# Side-chain replacements in a nanobody directed at a bacterial sorting-domain protein

The target was a secretion system C-terminal sorting domain-containing protein from a Marinimicrobia bacterium, and the sequence used may represent a single domain of it.

Target sequence: MNLKVLELFWGHYTLIPRGSGKPLAINELNSIPTSYSLNQNYPNPFNPETRIHYDLPEGGHVSLVVYDLLGRELIKLVNQYNSPGRYNILWNGNDALGNPVSSGVYIYQMKSGSFSQTKKMIISR

The site combined a loop (Leu69, Leu70, Gly71 and Arg72) with a surface of strands bearing Tyr67, Ile107, Gln109, Lys111, Ser116, Gln117, Thr118 and Lys120. The binder was a nanobody of 114 residues.

Starting design: QVQLVESGGGLVQAEGSLRLSCLVSGDMSNAISLGWYRQAPGKQREFVARIAILGGIQYADSVRGRFTISKDNSKKTLYLQMGSLQPEDTAVYYCRLKSADDYWGQGTQVTVSS

Residues are numbered sequentially along each chain, without an antibody numbering scheme. Each step applied one or more replacements to the working design, the best obtained up to that point. All structures were computational predictions, and all effects were calculated at their interfaces rather than measured.

## 1. Q58D

The CDR2 replacement Q58D improved predicted binding. Gln58 had rested against target Leu70, whereas the shorter aspartate only grazed Leu70 and Arg72. Binder Arg50 also gained a hydrogen bond to the backbone of target Leu70. This bond, together with a negative charge near the target arginine, may account for the gain. Q58D was carried forward.

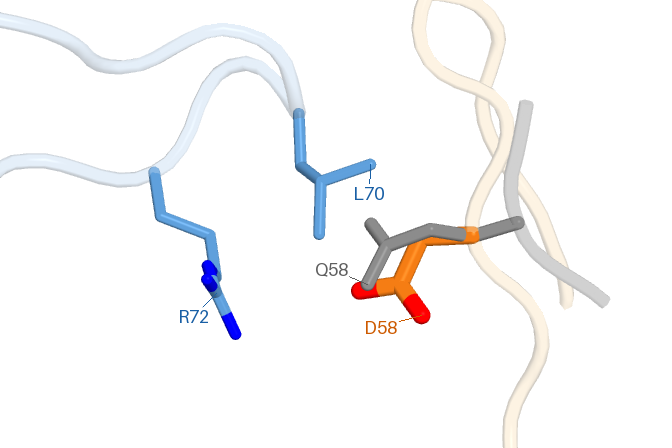
Q58D beside target Leu70 and Arg72, with the old side chain in gray, the new one in orange and target residues in blue. Dashes in these pictures mark polar contacts in a single prediction; only those that persist from model to model count as bonds in the text.

## 2. S33M and L54Y

With S33M in CDR1 and L54Y in CDR2, the nanobody was predicted to bind far worse. Ser33 had made no consistent contact, but Leu54 had lain against a hydrophobic patch of target Leu69, Val105, Tyr106 and Ile107. The variant could not be placed reliably and was discarded. The larger tyrosine may not have fitted, although neither replacement was tested alone.

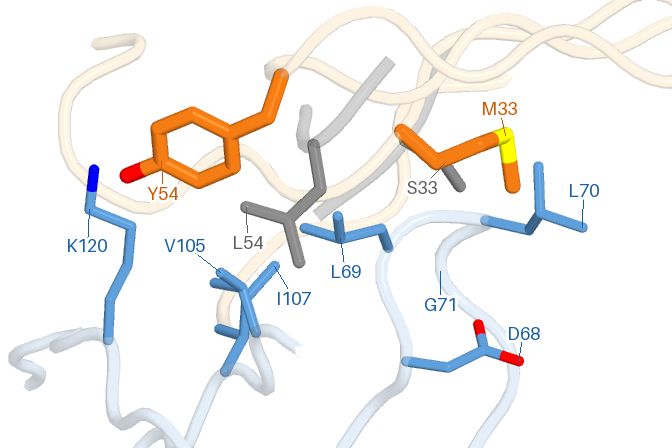
L54Y and S33M with target Leu69, Leu70, Val105 and Ile107.

## 3. L54Y and K98F

Pairing L54Y with K98F in CDR3 made the modelled interaction much weaker. Lys98 had leaned on target Tyr67, and Leu54 on the hydrophobic patch. No dependable complex emerged, and the pair was dropped. Suspicion fell on L54Y, which this step shared with the previous one.

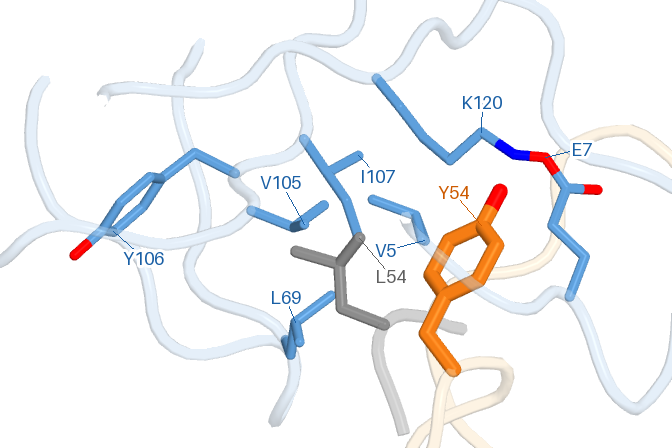
L54Y with target Leu69, Val105, Tyr106 and Ile107.

## 4. S33M, L54Y and G56A

The predicted effect of S33M, L54Y and G56A together was strongly negative. Gly56, in CDR2, had formed a main-chain hydrogen bond with the backbone of target Leu69. The variant's position was too uncertain to show any new contacts, and it was not kept. Tyr54 had now accompanied three large losses, suggesting that this working design accommodated it poorly.

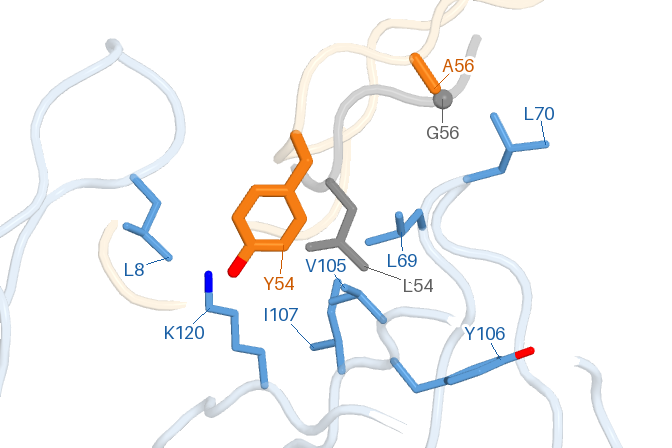
L54Y and G56A near target Leu69, Leu70 and Ile107.

## 5. S33M, A52G and G56A

Predicted binding was stronger after S33M, A52G and G56A. Ala56 lay against target Leu69 and Leu70, while Met33 brushed the same loop. In CDR2, Gly52 gave up the contact that alanine had made with target Leu70. Binder Asn30 gained packing and a hydrogen bond with target Gln117, and binder Arg50 exchanged its hydrogen bond to target Leu70 for packing. Binder Leu54 lost its contacts with target Tyr106 and Ile107.

Removing one methyl group and adding another may have reseated CDR2 around the target leucines, but the individual contributions could not be separated. All three replacements entered the working design.

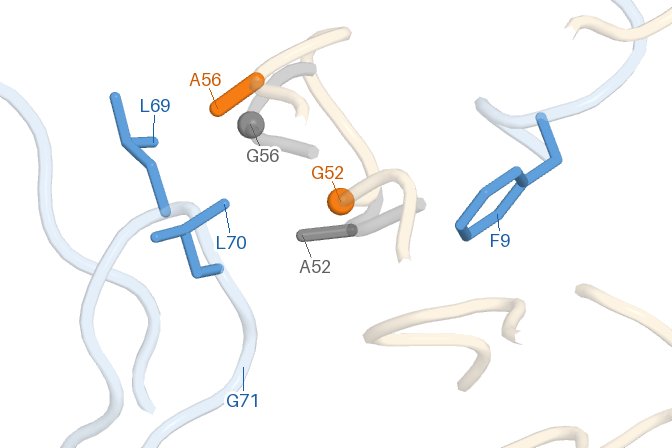
G56A and A52G with target Phe9, Leu69, Leu70 and Gly71.

## 6. L34I and R50H

L34I in CDR1 and R50H in CDR2 greatly reduced predicted binding. Leu34 had touched target Phe9 and Trp10, of which isoleucine kept only Phe9. Arg50 had extended along target Leu70 and Arg72, whereas histidine scarcely reached Leu70. Lost packing at either position could explain the result, and neither replacement was retained.

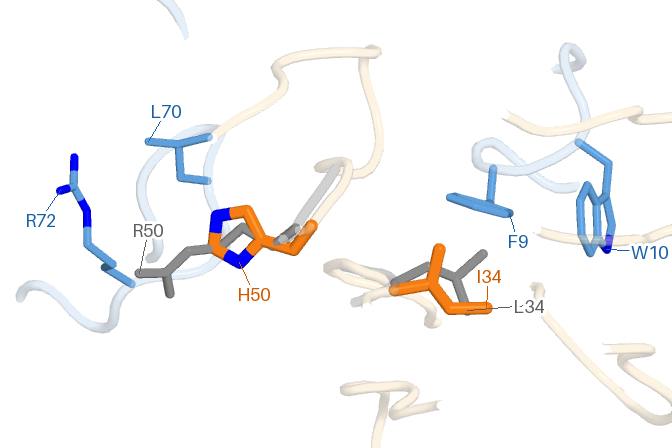
R50H and L34I with target Phe9, Trp10, Leu70 and Arg72.

## 7. N30L and L34A

The modelled interaction became far weaker with N30L and L34A, both in CDR1. Asn30 had hydrogen-bonded to target Gln109, Ser116, Gln117 and Thr118. Leucine, whose side chain cannot form such bonds, made only glancing contact with these strands. Ala34 lost steady contact with the target, and the backbone hydrogen bond of binder Ala100 moved from target Lys111 to Gln109. Loss of the polar network was a likely cause, though L34A may have contributed. The variant was set aside.

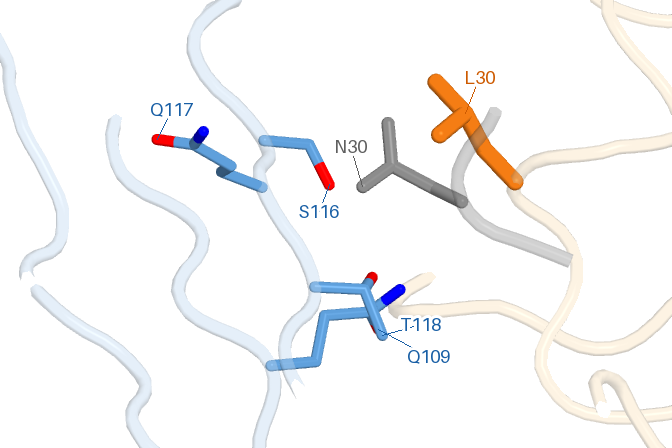
N30L facing target Gln109, Ser116, Gln117 and Thr118.

## 8. D27Y, M28F and R50M

A variant carrying D27Y and M28F in CDR1, along with R50M, was predicted to bind much worse. Asp27 had sat near the like charge of target Glu7. Met28 had contacted target Glu7, Phe9 and Trp10, and Arg50 had contacted target Leu70 and Arg72. Disturbed packing may have outweighed any relief of repulsion, but there was no reliable complex to confirm this. The working design stayed as it was.

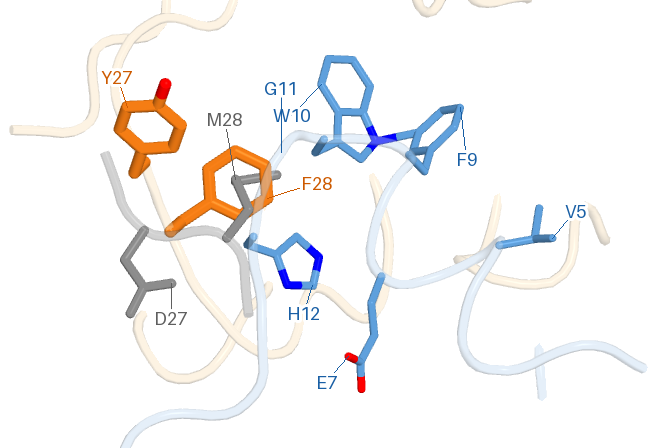
M28F and D27Y near target Glu7, Phe9 and Trp10.

## 9. D27R and I57N

Predicted binding was weaker with D27R and the CDR2 replacement I57N. Arg27 removed the like-charge pairing with target Glu7 but found no steady partner, and Asn57 skimmed target Leu70 much as isoleucine had. These contacts did not explain the decline, which may have been indirect: binder Asn30 lost its bond to the backbone of target Gln117, and binder Ala56 its packing against target Leu69. Both replacements were dropped.

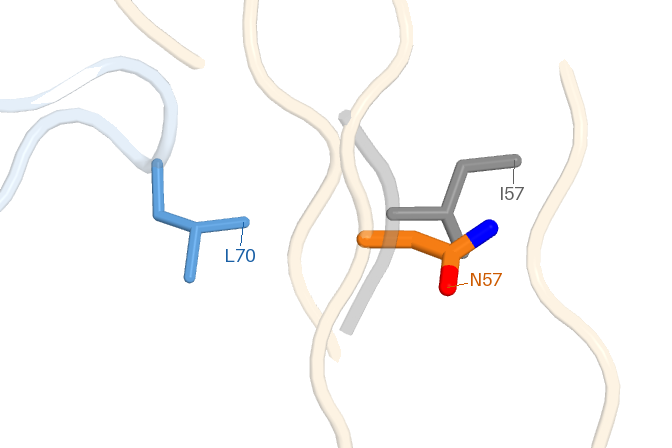
I57N beside target Leu70.

## 10. N30L and I32Y

Together, N30L and I32Y in CDR1 had a large negative predicted effect. The first removed the amide that bonded to the target strands, and the second put a bulky ring where Ile32 had met target Tyr67 and Gly71. Either could explain why the variant found no convincing placement, and it was rejected.

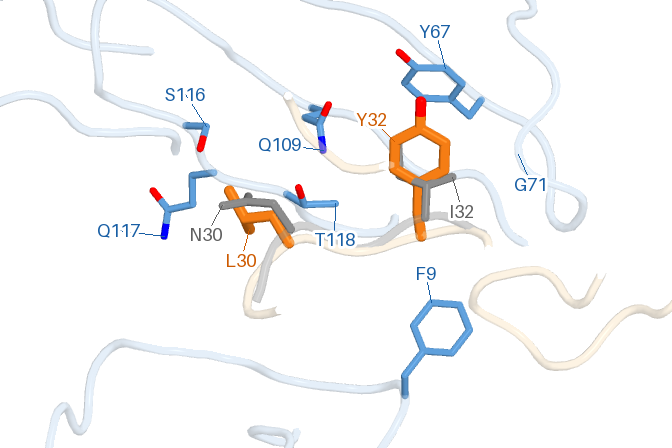
N30L and I32Y, overlaid on the working design's pose, with target Tyr67, Gly71, Gln109 and Thr118.

## 11. L54Y and K98F

Applied to the current working design, L54Y and K98F strengthened the modelled interaction. Leu54 had contacted target Leu69 and Val105, whereas tyrosine reached Leu69, Ile107 and Lys120. Phe98 kept the contact with target Tyr67, now between two aromatic residues, and added Gly71. The nanobody shifted, losing the packing of its Ile32 and Arg50 against target Gly71 and Arg72, respectively, and the salt bridge from its Asp101 to target Lys111.

The same pair had sharply reduced predicted binding in step 3, so its value depended on the replacements from step 5. One possibility is that Gly52 gave CDR2 the room or flexibility to seat a tyrosine. Both replacements were carried forward.

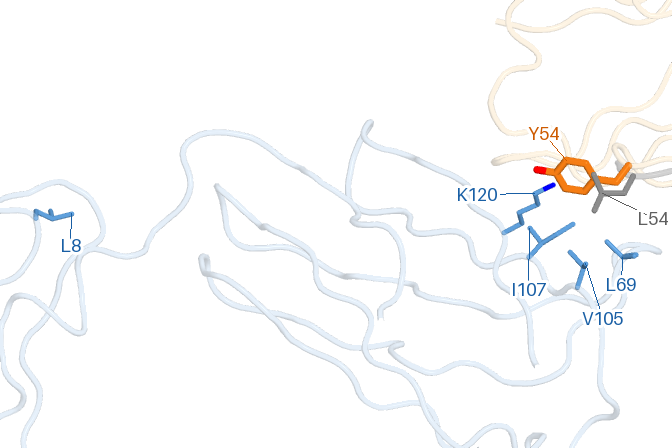
L54Y with target Leu69, Val105, Ile107 and Lys120.

## 12. Y54L, F98R and A100P

Predicted binding was greatly reduced by Y54L combined with F98R and A100P in CDR3. The nanobody shifted, and Leu54 held target Leu69 without reaching Ile107 or Lys120. Arg98 stayed against target Tyr67 and bonded to the Gly71 backbone. Pro100 rested on target Gln109 and Lys111 but lacked the backbone hydrogen bond that alanine had made to that lysine. The new contacts, including one from binder Ile32 to target Gln109, apparently did not offset the losses, and the variant was discarded.

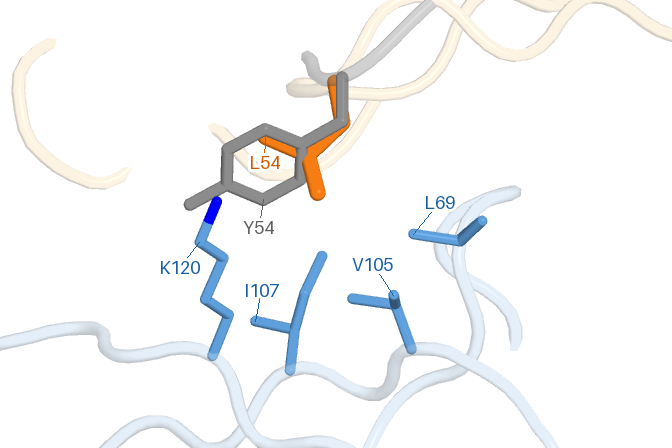
Y54L with target Leu69, Val105, Ile107 and Lys120.

## 13. N30L

With N30L alone, the nanobody was predicted to bind far worse. No trustworthy complex was obtained, so this replacement was damaging even without its partners from steps 7 and 10. Because leucine and asparagine are similar in size, the loss probably reflected the amide's hydrogen bonds along target Ser116 to Thr118. Asn30 was kept.

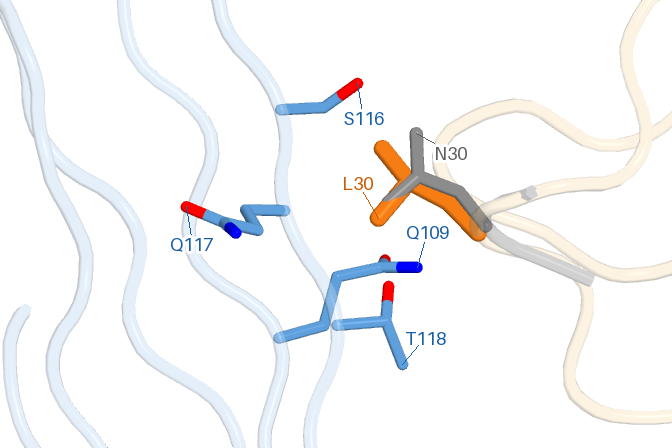
N30L, overlaid on the working design's pose, with target Gln109, Ser116, Gln117 and Thr118.

## 14. A56W

A56W made predicted binding much weaker. Alanine had nestled against target Leu69 and Leu70, and the tryptophan variant could not be positioned with confidence. Although these neighbours were hydrophobic, they probably left too little room for an indole ring. Ala56 remained.

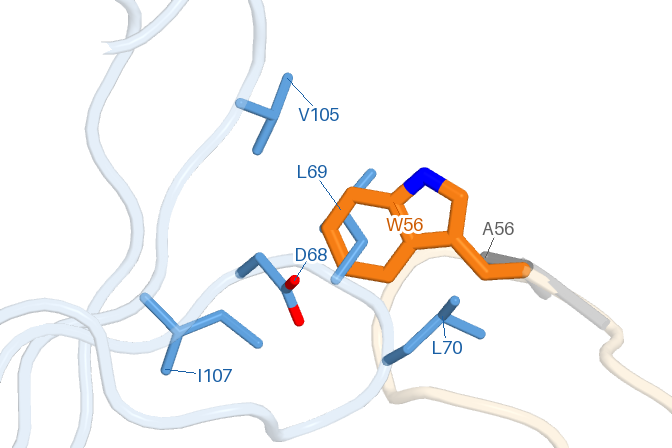
A56W, overlaid on the working design's pose, near target Asp68, Leu69 and Leu70.

## 15. Y54R

For Y54R, the predicted effect was strongly negative. Tyrosine had covered target Leu69, Ile107 and Lys120, and the arginine variant had no well-defined binding mode. A positive charge was presumably ill suited to a hydrophobic patch bordered by lysine. Tyr54 was retained.

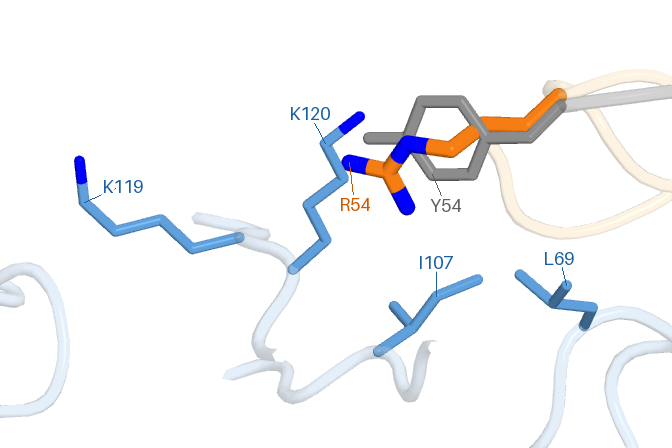
Y54R, overlaid on the working design's pose, with target Leu69, Ile107, Lys119 and Lys120.

## 16. A56L and S99V

The modelled interaction weakened greatly with A56L and the CDR3 replacement S99V. The variant lacked a reliable placement and was dropped. Ser99 had only grazed target Gln109, whereas Ala56 had sat directly against the target's loop leucines. Crowding at binder position 56 would agree with step 14, although an effect of S99V could not be excluded.

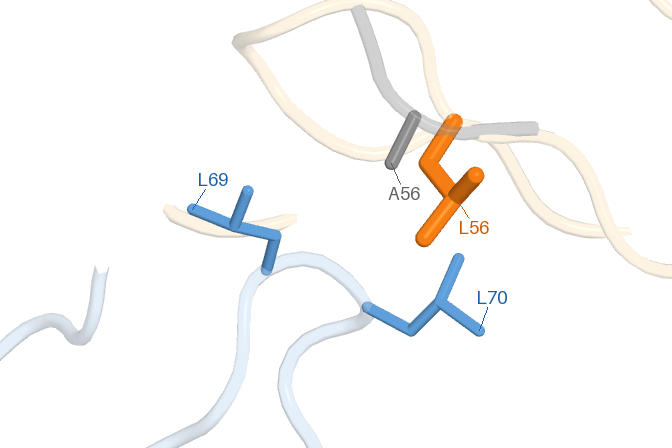
A56L beside target Leu69 and Leu70.

## 17. G52A, F98R and A100P

G52A, F98R and A100P left predicted binding far weaker. Gly52 had lightly touched target Leu69, Phe98 had covered target Tyr67 and Gly71, and Ala100 had bonded to target Lys111. The new contacts could not be established. Restoring alanine at binder position 52 may have hindered Tyr54, but the two CDR3 replacements had also accompanied the loss in step 12. None was adopted.

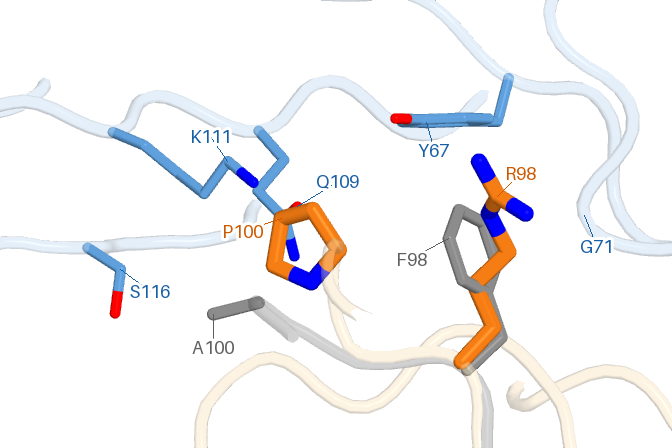
A100P and F98R, overlaid on the working design's pose, with target Tyr67, Gly71, Gln109 and Lys111.

## The resulting design and the preferences of the site

The best design came from step 11 and was predicted to bind far better than the starting nanobody, with a confidently modelled interface. It carried S33M, A52G, L54Y, G56A, Q58D and K98F.

Final design: QVQLVESGGGLVQAEGSLRLSCLVSGDMSNAIMLGWYRQAPGKQREFVARIGIYGAIDYADSVRGRFTISKDNSKKTLYLQMGSLQPEDTAVYYCRLFSADDYWGQGTQVTVSS

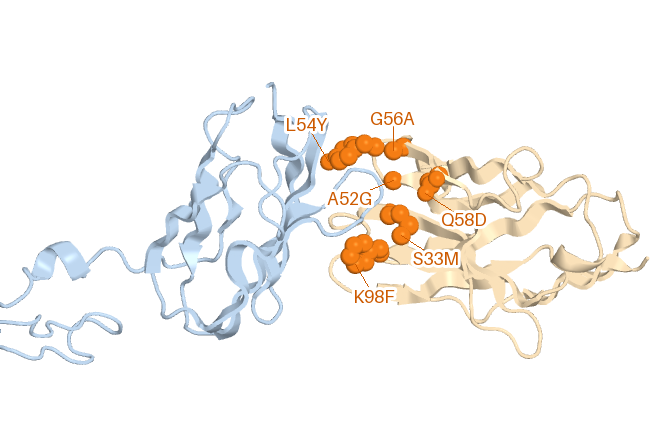
The whole final complex, with the target in pale blue, the binder in pale orange and side chains that differ from the start as orange spheres.

The predictions favored a polar anchor beside a broad area of packing. Binder Asn30 supplied the anchor by hydrogen-bonding to the target strands, supported by the backbone bond from Ala100 to target Lys111. Binder Met33, the long Arg50, the small Ala56 and the acidic Asp58 gathered around target Leu70. Hydrophobic Ile32 and aromatic Phe98 of the binder met target Tyr67, while its Tyr54 spanned target Leu69, Ile107 and Lys120. The two aromatic replacements were favored as a pair, and only once the binder carried Met33, Gly52 and Ala56.

The clearest binder features to avoid were leucine at position 30, a bulky side chain at 56 and arginine at 54. Replacing Arg50 or Leu34, or introducing Arg98 with Pro100, was also disfavored in the predictions, although that evidence came only from combined replacements.